# Designing a minibinder for a YopX family protein

Our target is a YopX family protein from Megamonas funiformis.

Target sequence: MDKILFRAKEKKNNTWVYGSYIQKGDTHLILPKGQYRSKKIHLYTLGQYVTTDPYGHDVYEGDILNVDDEYLALVDFDNERRGFVLNSTTLNEPFEDSITEFYVGGNKYDNPELVEEIEKRE

Starting binder sequence: EEEREIIITFALPPNVRVESAEDIVAILVENGGEPIEVPPTLEITREGDRRRAKVIITVPLPKGSEVESFVFDRNGNLLAYKSFIVQ

Every structure and outcome here is computed rather than measured, with a model's score for the interface standing in for binding.

## The target's N-terminal loop

We begin with N15→F, in a loop of the binder, and the variant ranks higher than the start. The asparagine only grazes the target's M1, whereas the phenylalanine lies against D2, K3 and I4. Even charged residues have carbon atoms that a ring can rest on, so the gain plausibly comes from covering these along with the nonpolar I4. This becomes our working design.

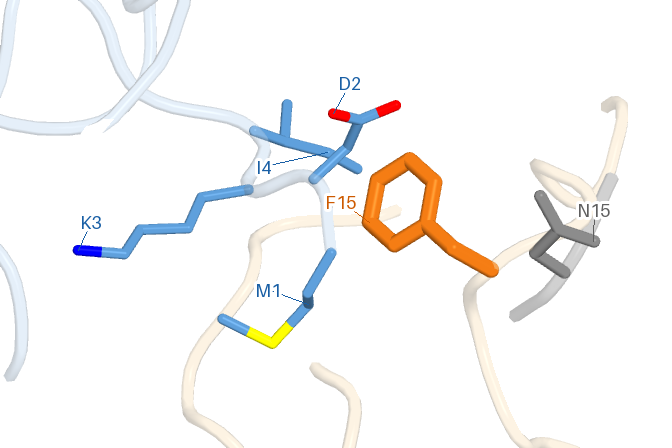
Binder mutation N15→F beside target M1, D2, K3 and I4, with the old side chain in gray, the new one in orange and the target's residues in blue. Here and below, any dashes link polar atoms that lie close in one sampled model; a bond that most other predictions lack is treated as absent in the text.

Round two pairs F15→K with N77→I, and the result is inferior by the score. Beforehand, the binder's F15 covers target D2, K3 and I4, and its N77 also leans on I4. Afterward, the model cannot place the binder reliably. A lysine near the target's K3 may be unwelcome, but we can't separate its effect from the isoleucine's. We keep neither.

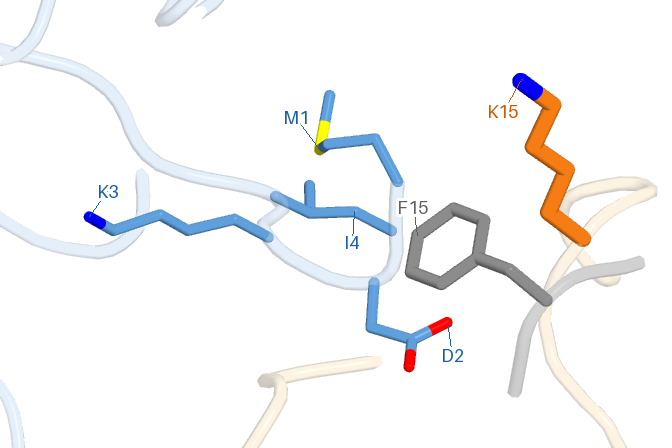
The binder's F15→K mutation, shown with target residues M1 through I4.

## The target's strands and Y36

In round three we make E68→Q, on the binder's fifth strand. It ranks far lower than the working design. The glutamate forms a salt bridge with the target's K24, and glutamine has nearly the same shape without the charge. Losing that attraction is a reasonable explanation, although the variant yields no dependable complex in which to check it. E68 stays.

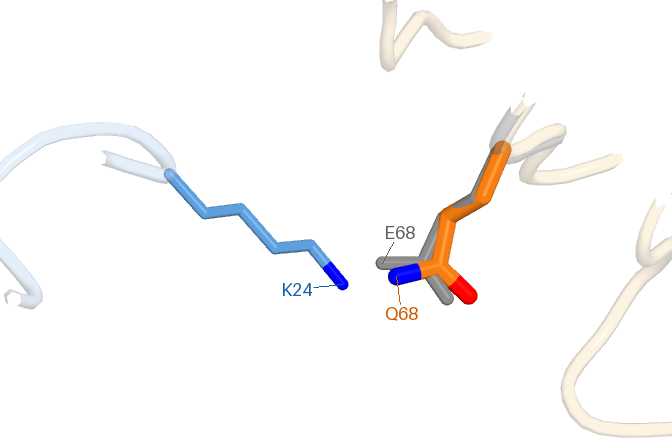
E68→Q near target K24, with the variant laid onto the earlier design's pose.

Next comes L78→Q, which is also far inferior by the score. In the working design, this loop leucine rests against S20 and I22 on a target strand. Glutamine would bring a polar amide to that spot, and burying an amide is costly unless it finds hydrogen-bond partners. That remains an inference, since the variant's placement is uncertain. We retain the leucine.

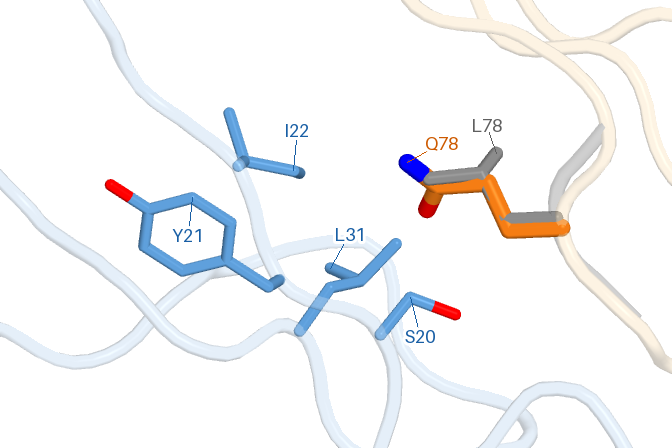
L78→Q overlaid on the earlier design's pose, with target S20, Y21, I22 and L31.

Round five shortens two binder side chains, with I27→V on the second strand and P35→A in a loop. Together they rank higher. Both positions touch the target's Y36 before and after, so the contacts don't explain the gain. Smaller groups, or a loop freed from proline's rigidity, might settle more comfortably around the tyrosine. We can't credit either mutation alone, and both enter the working design.

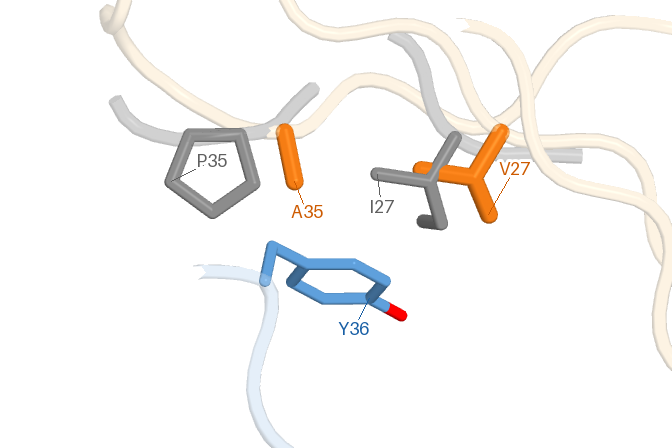
The binder mutations I27→V and P35→A around the target's Y36.

Back on the fifth strand, round six tries E66→W, and the design ranks lower. The glutamate has its own salt bridge to target K24, while the tryptophan hardly reaches that lysine. The binder's Y81 picks up a contact with K24, but this apparently doesn't make up for the missing charge pair. We stay with E66.

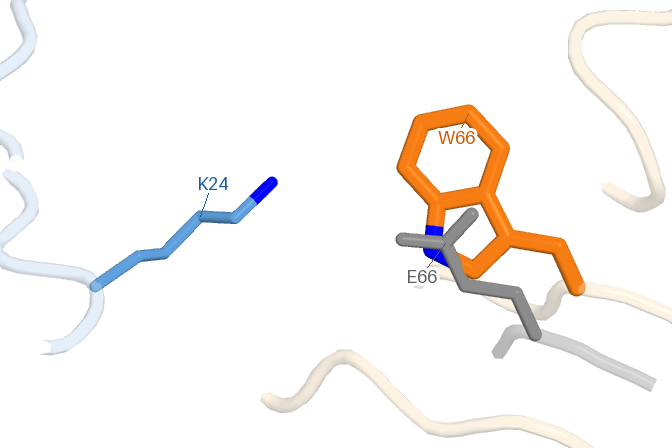
E66→W on the binder, next to the target's K24.

Round seven is F72→W, farther along the same strand. By the score, this variant is far superior. Like the phenylalanine, the tryptophan sits against target L31 and Y36, but it also makes a hydrogen bond to Y36. An indole offers both a broad aromatic face and an NH donor, which probably suits this partly polar patch.

Elsewhere, the binder's N75 loses a backbone hydrogen bond to target K33, and its L78 loses touch with target I22. So a design can give up contacts and still advance. W72 joins F15, V27 and A35 in the working design.

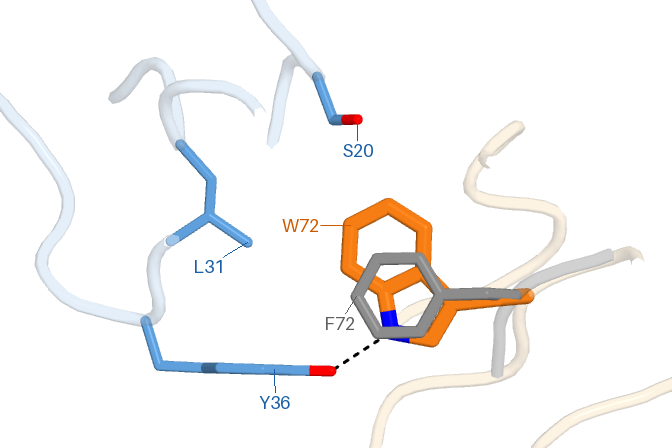
The binder's F72→W mutation, with target S20, L31 and Y36.

## Binder positions 15 and 70

With F15→Y in round eight, we get a design that ranks lower. The working design's phenylalanine now spans target M1, D2, K3 and I4. Tyrosine keeps M1 and I4 but lets go of D2 and K3. The only chemical addition is a hydroxyl, whose need for room or for water may shift the ring. We keep F15.

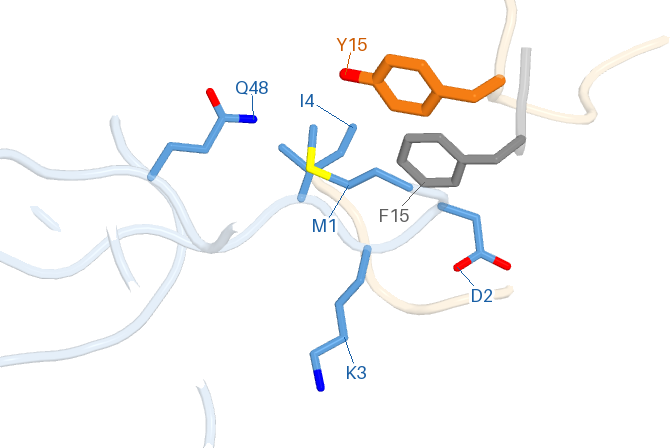
F15→Y on the binder, with target M1 through I4 and Q48.

Round nine restores the starting residue through F15→N, and it proves far inferior by the score. In place of a ring lying along target M1 through I4, we have a small amide that just brushes M1 and D2. This agrees with round one and suggests that the ring still matters after the changes around the target's Y36. The reversal is dropped.

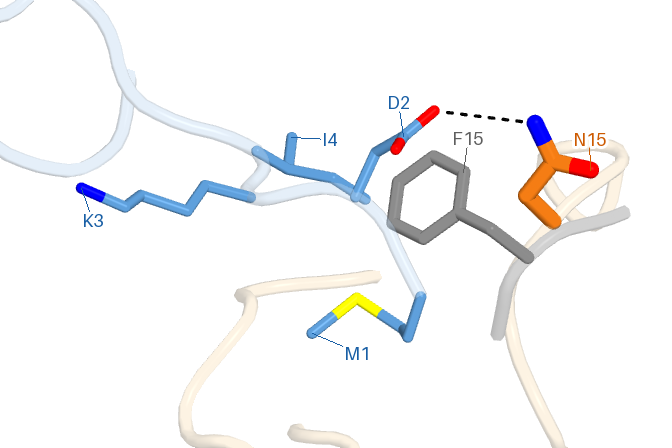
The binder's F15→N mutation beside target M1, D2, K3 and I4.

For round ten, the mutation is F70→Y on the fifth strand, and the ranking is essentially unchanged. Either ring rests on the target's L31 and Y36, and the hydroxyl gains no new partner. Notice that the same substitution that costs us at binder position 15 is tolerated here. The working design keeps F70.

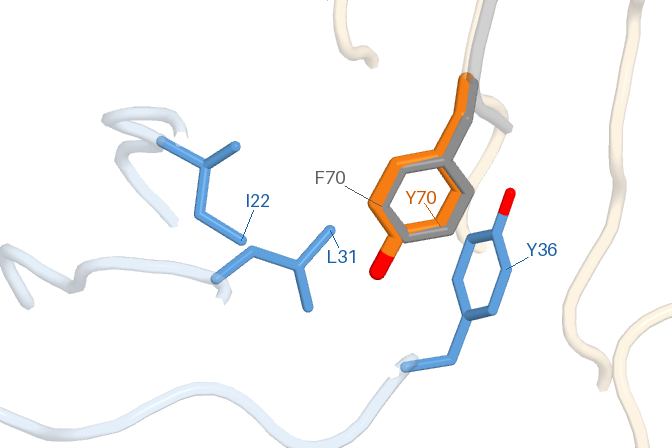
F70→Y on the binder, shown with target I22, L31 and Y36.

Round eleven brings F15→W, which ranks far lower. Tryptophan touches target M1, D2, K3 and I4, just as phenylalanine does, so the contacts alone don't account for the drop. Perhaps the larger ring fits only with some strain in the loops. Touching the same residues need not mean fitting them equally well, and F15 remains.

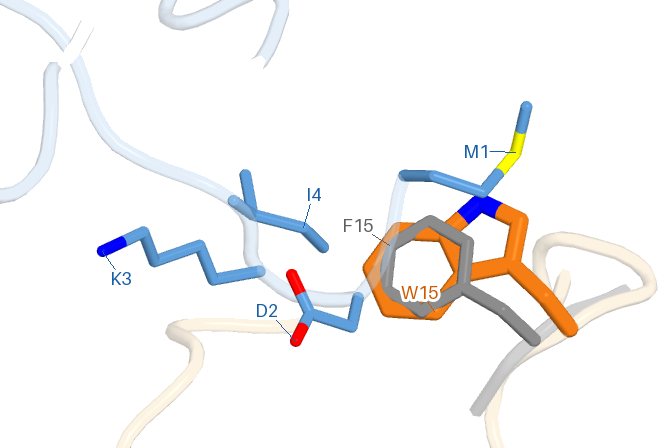
The binder's F15→W mutation against target residues M1 through I4.

In round twelve, F15→G removes the side chain altogether. The variant is inferior by the score. Of the ring's contacts with the target's N-terminal loop, only a faint touch on D2 survives, while the binder's W72 gains a contact with target S20. Lost packing is the likely cost, and we keep F15. Yet glycine fares less badly than asparagine or tryptophan, which suggests that an ill-suited side chain can cost more than an empty space.

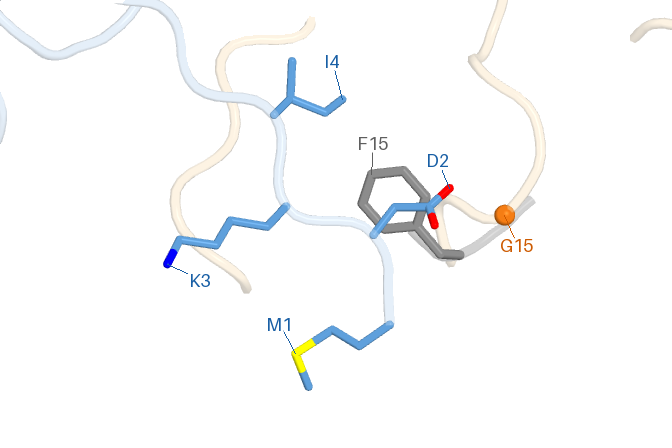
F15→G on the binder, with the target's M1, D2, K3 and I4.

## The binder's loops and fifth strand

Round thirteen combines F15→Y with L78→M, and the pair ranks far lower. In the working design, F15 covers target M1 through I4, and L78 touches target S20. For the variant, there is no trustworthy arrangement to inspect. The tyrosine alone gives a milder setback in round eight, so the flexible methionine may add to the damage, at least in this combination. Neither is carried forward.

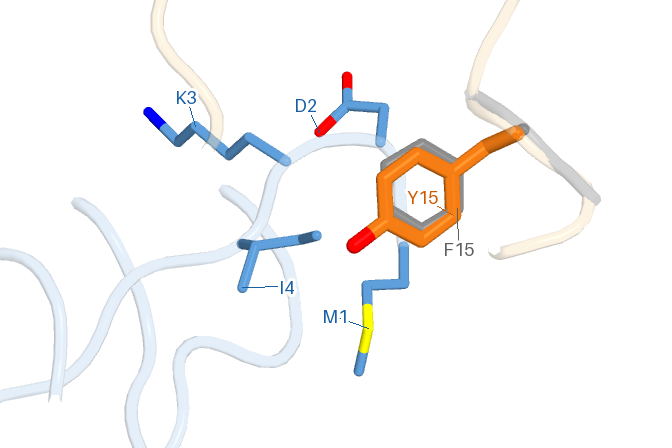
F15→Y near target M1 through I4, with the variant superimposed on the earlier design's pose.

We turn to F15→T in round fourteen, and the score marks it as inferior. Threonine touches the target's M1 and forms a hydrogen bond to its backbone, but gives up the ring's contacts with D2, K3 and I4. Meanwhile, the binder's P13 meets target I4, and its N77 bonds to the backbone of target D2. Such hydrogen bonds largely replace ones made with water, which may be why they don't repay the lost packing. The working design is unchanged.

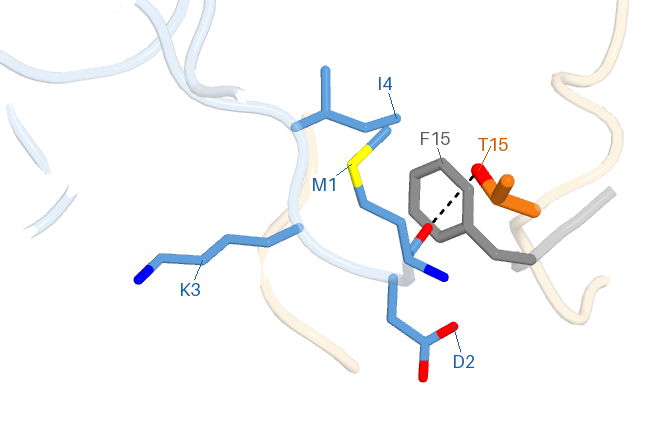
The binder's F15→T mutation alongside target M1, D2, K3 and I4.

Round fifteen makes A35→E and W72→F together, giving a design that is far inferior by the score. The glutamate still touches target Y36, and the phenylalanine still lies on L31 and Y36, but the hydrogen bond to Y36 is gone. The binder's V29 also leaves Y36, and its N77 loses both its packing and its backbone hydrogen bond with target I4.

In exchange, binder P13 reaches target I4, and binder G33 and N75 make backbone hydrogen bonds to target R37 and K33, respectively. Given round seven, removing the tryptophan probably contributes to the fall, though the glutamate may share the blame. We discard both mutations.

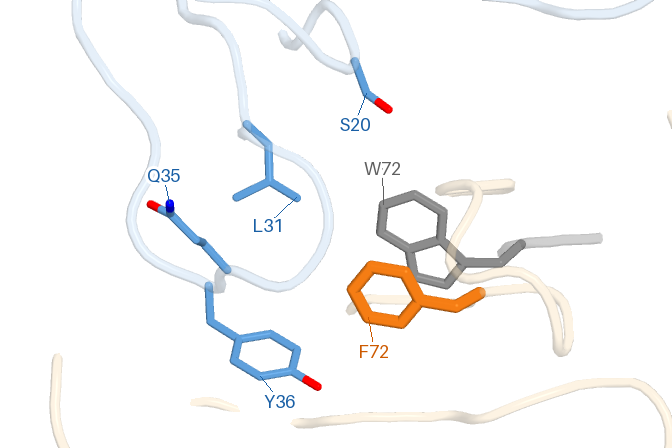
W72→F on the binder, with target S20, L31, Q35 and Y36.

In round sixteen, F15→I arrives with E68→D, and the variant ranks lower. Isoleucine holds on to target D2 and I4 but misses M1 and K3. The aspartate forms a salt bridge with target K24, which E68 merely rests against in the current working design. Binder P13 also gains a contact with target I4, and binder N77 a hydrogen bond to the backbone of target D2. Reduced coverage at position 15 could outweigh these additions, but neither mutation is tested alone. We adopt neither.

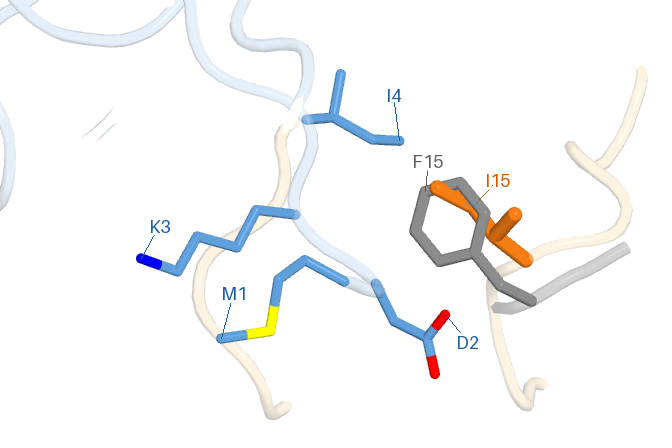
The binder's F15→I mutation, shown with target residues M1 through I4.

## The interface as a whole

The best design overall is the one from round seven, carrying N15→F, I27→V, P35→A and F72→W. It ranks far higher than the start, and its interface is predicted with confidence.

Final binder sequence: EEEREIIITFALPPFVRVESAEDIVAVLVENGGEAIEVPPTLEITREGDRRRAKVIITVPLPKGSEVESFVWDRNGNLLAYKSFIVQ

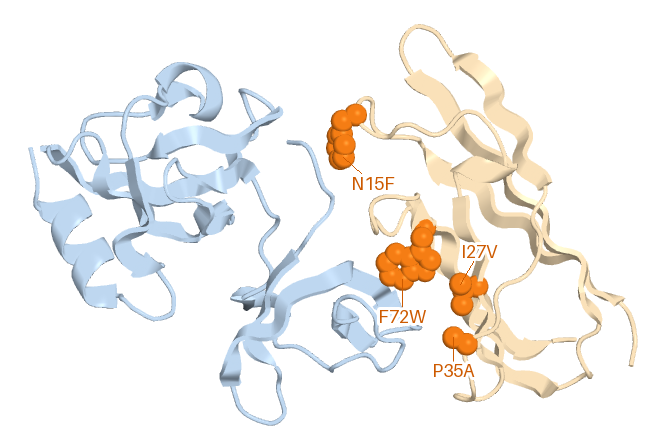
The whole final complex, with the target in pale blue, the binder in pale orange and the side chains that differ from the start as orange spheres.

So what does this target want from a binder? Along its N-terminal loop, the predictions favor phenylalanine at binder position 15, accompanied by N77 bonding to the backbone of target I4. Around the target's L31 and Y36, they favor tryptophan at binder position 72, which both packs and hydrogen-bonds, and either phenylalanine or tyrosine at 70. The small nonpolar pair V27 and A35, together with V29, completes the binder's seat for target Y36.

On the target's strand, the predictions favor acidic side chains at binder positions 66 and 68, facing K24. They also favor leucine at 78 beside target S20, while the binder's Y81 covers target I22 and K24. The changes they argue against are removing either negative charge, putting a polar amide at 78, returning to phenylalanine at 72, and exchanging the phenylalanine at 15 for something smaller, bulkier or more polar.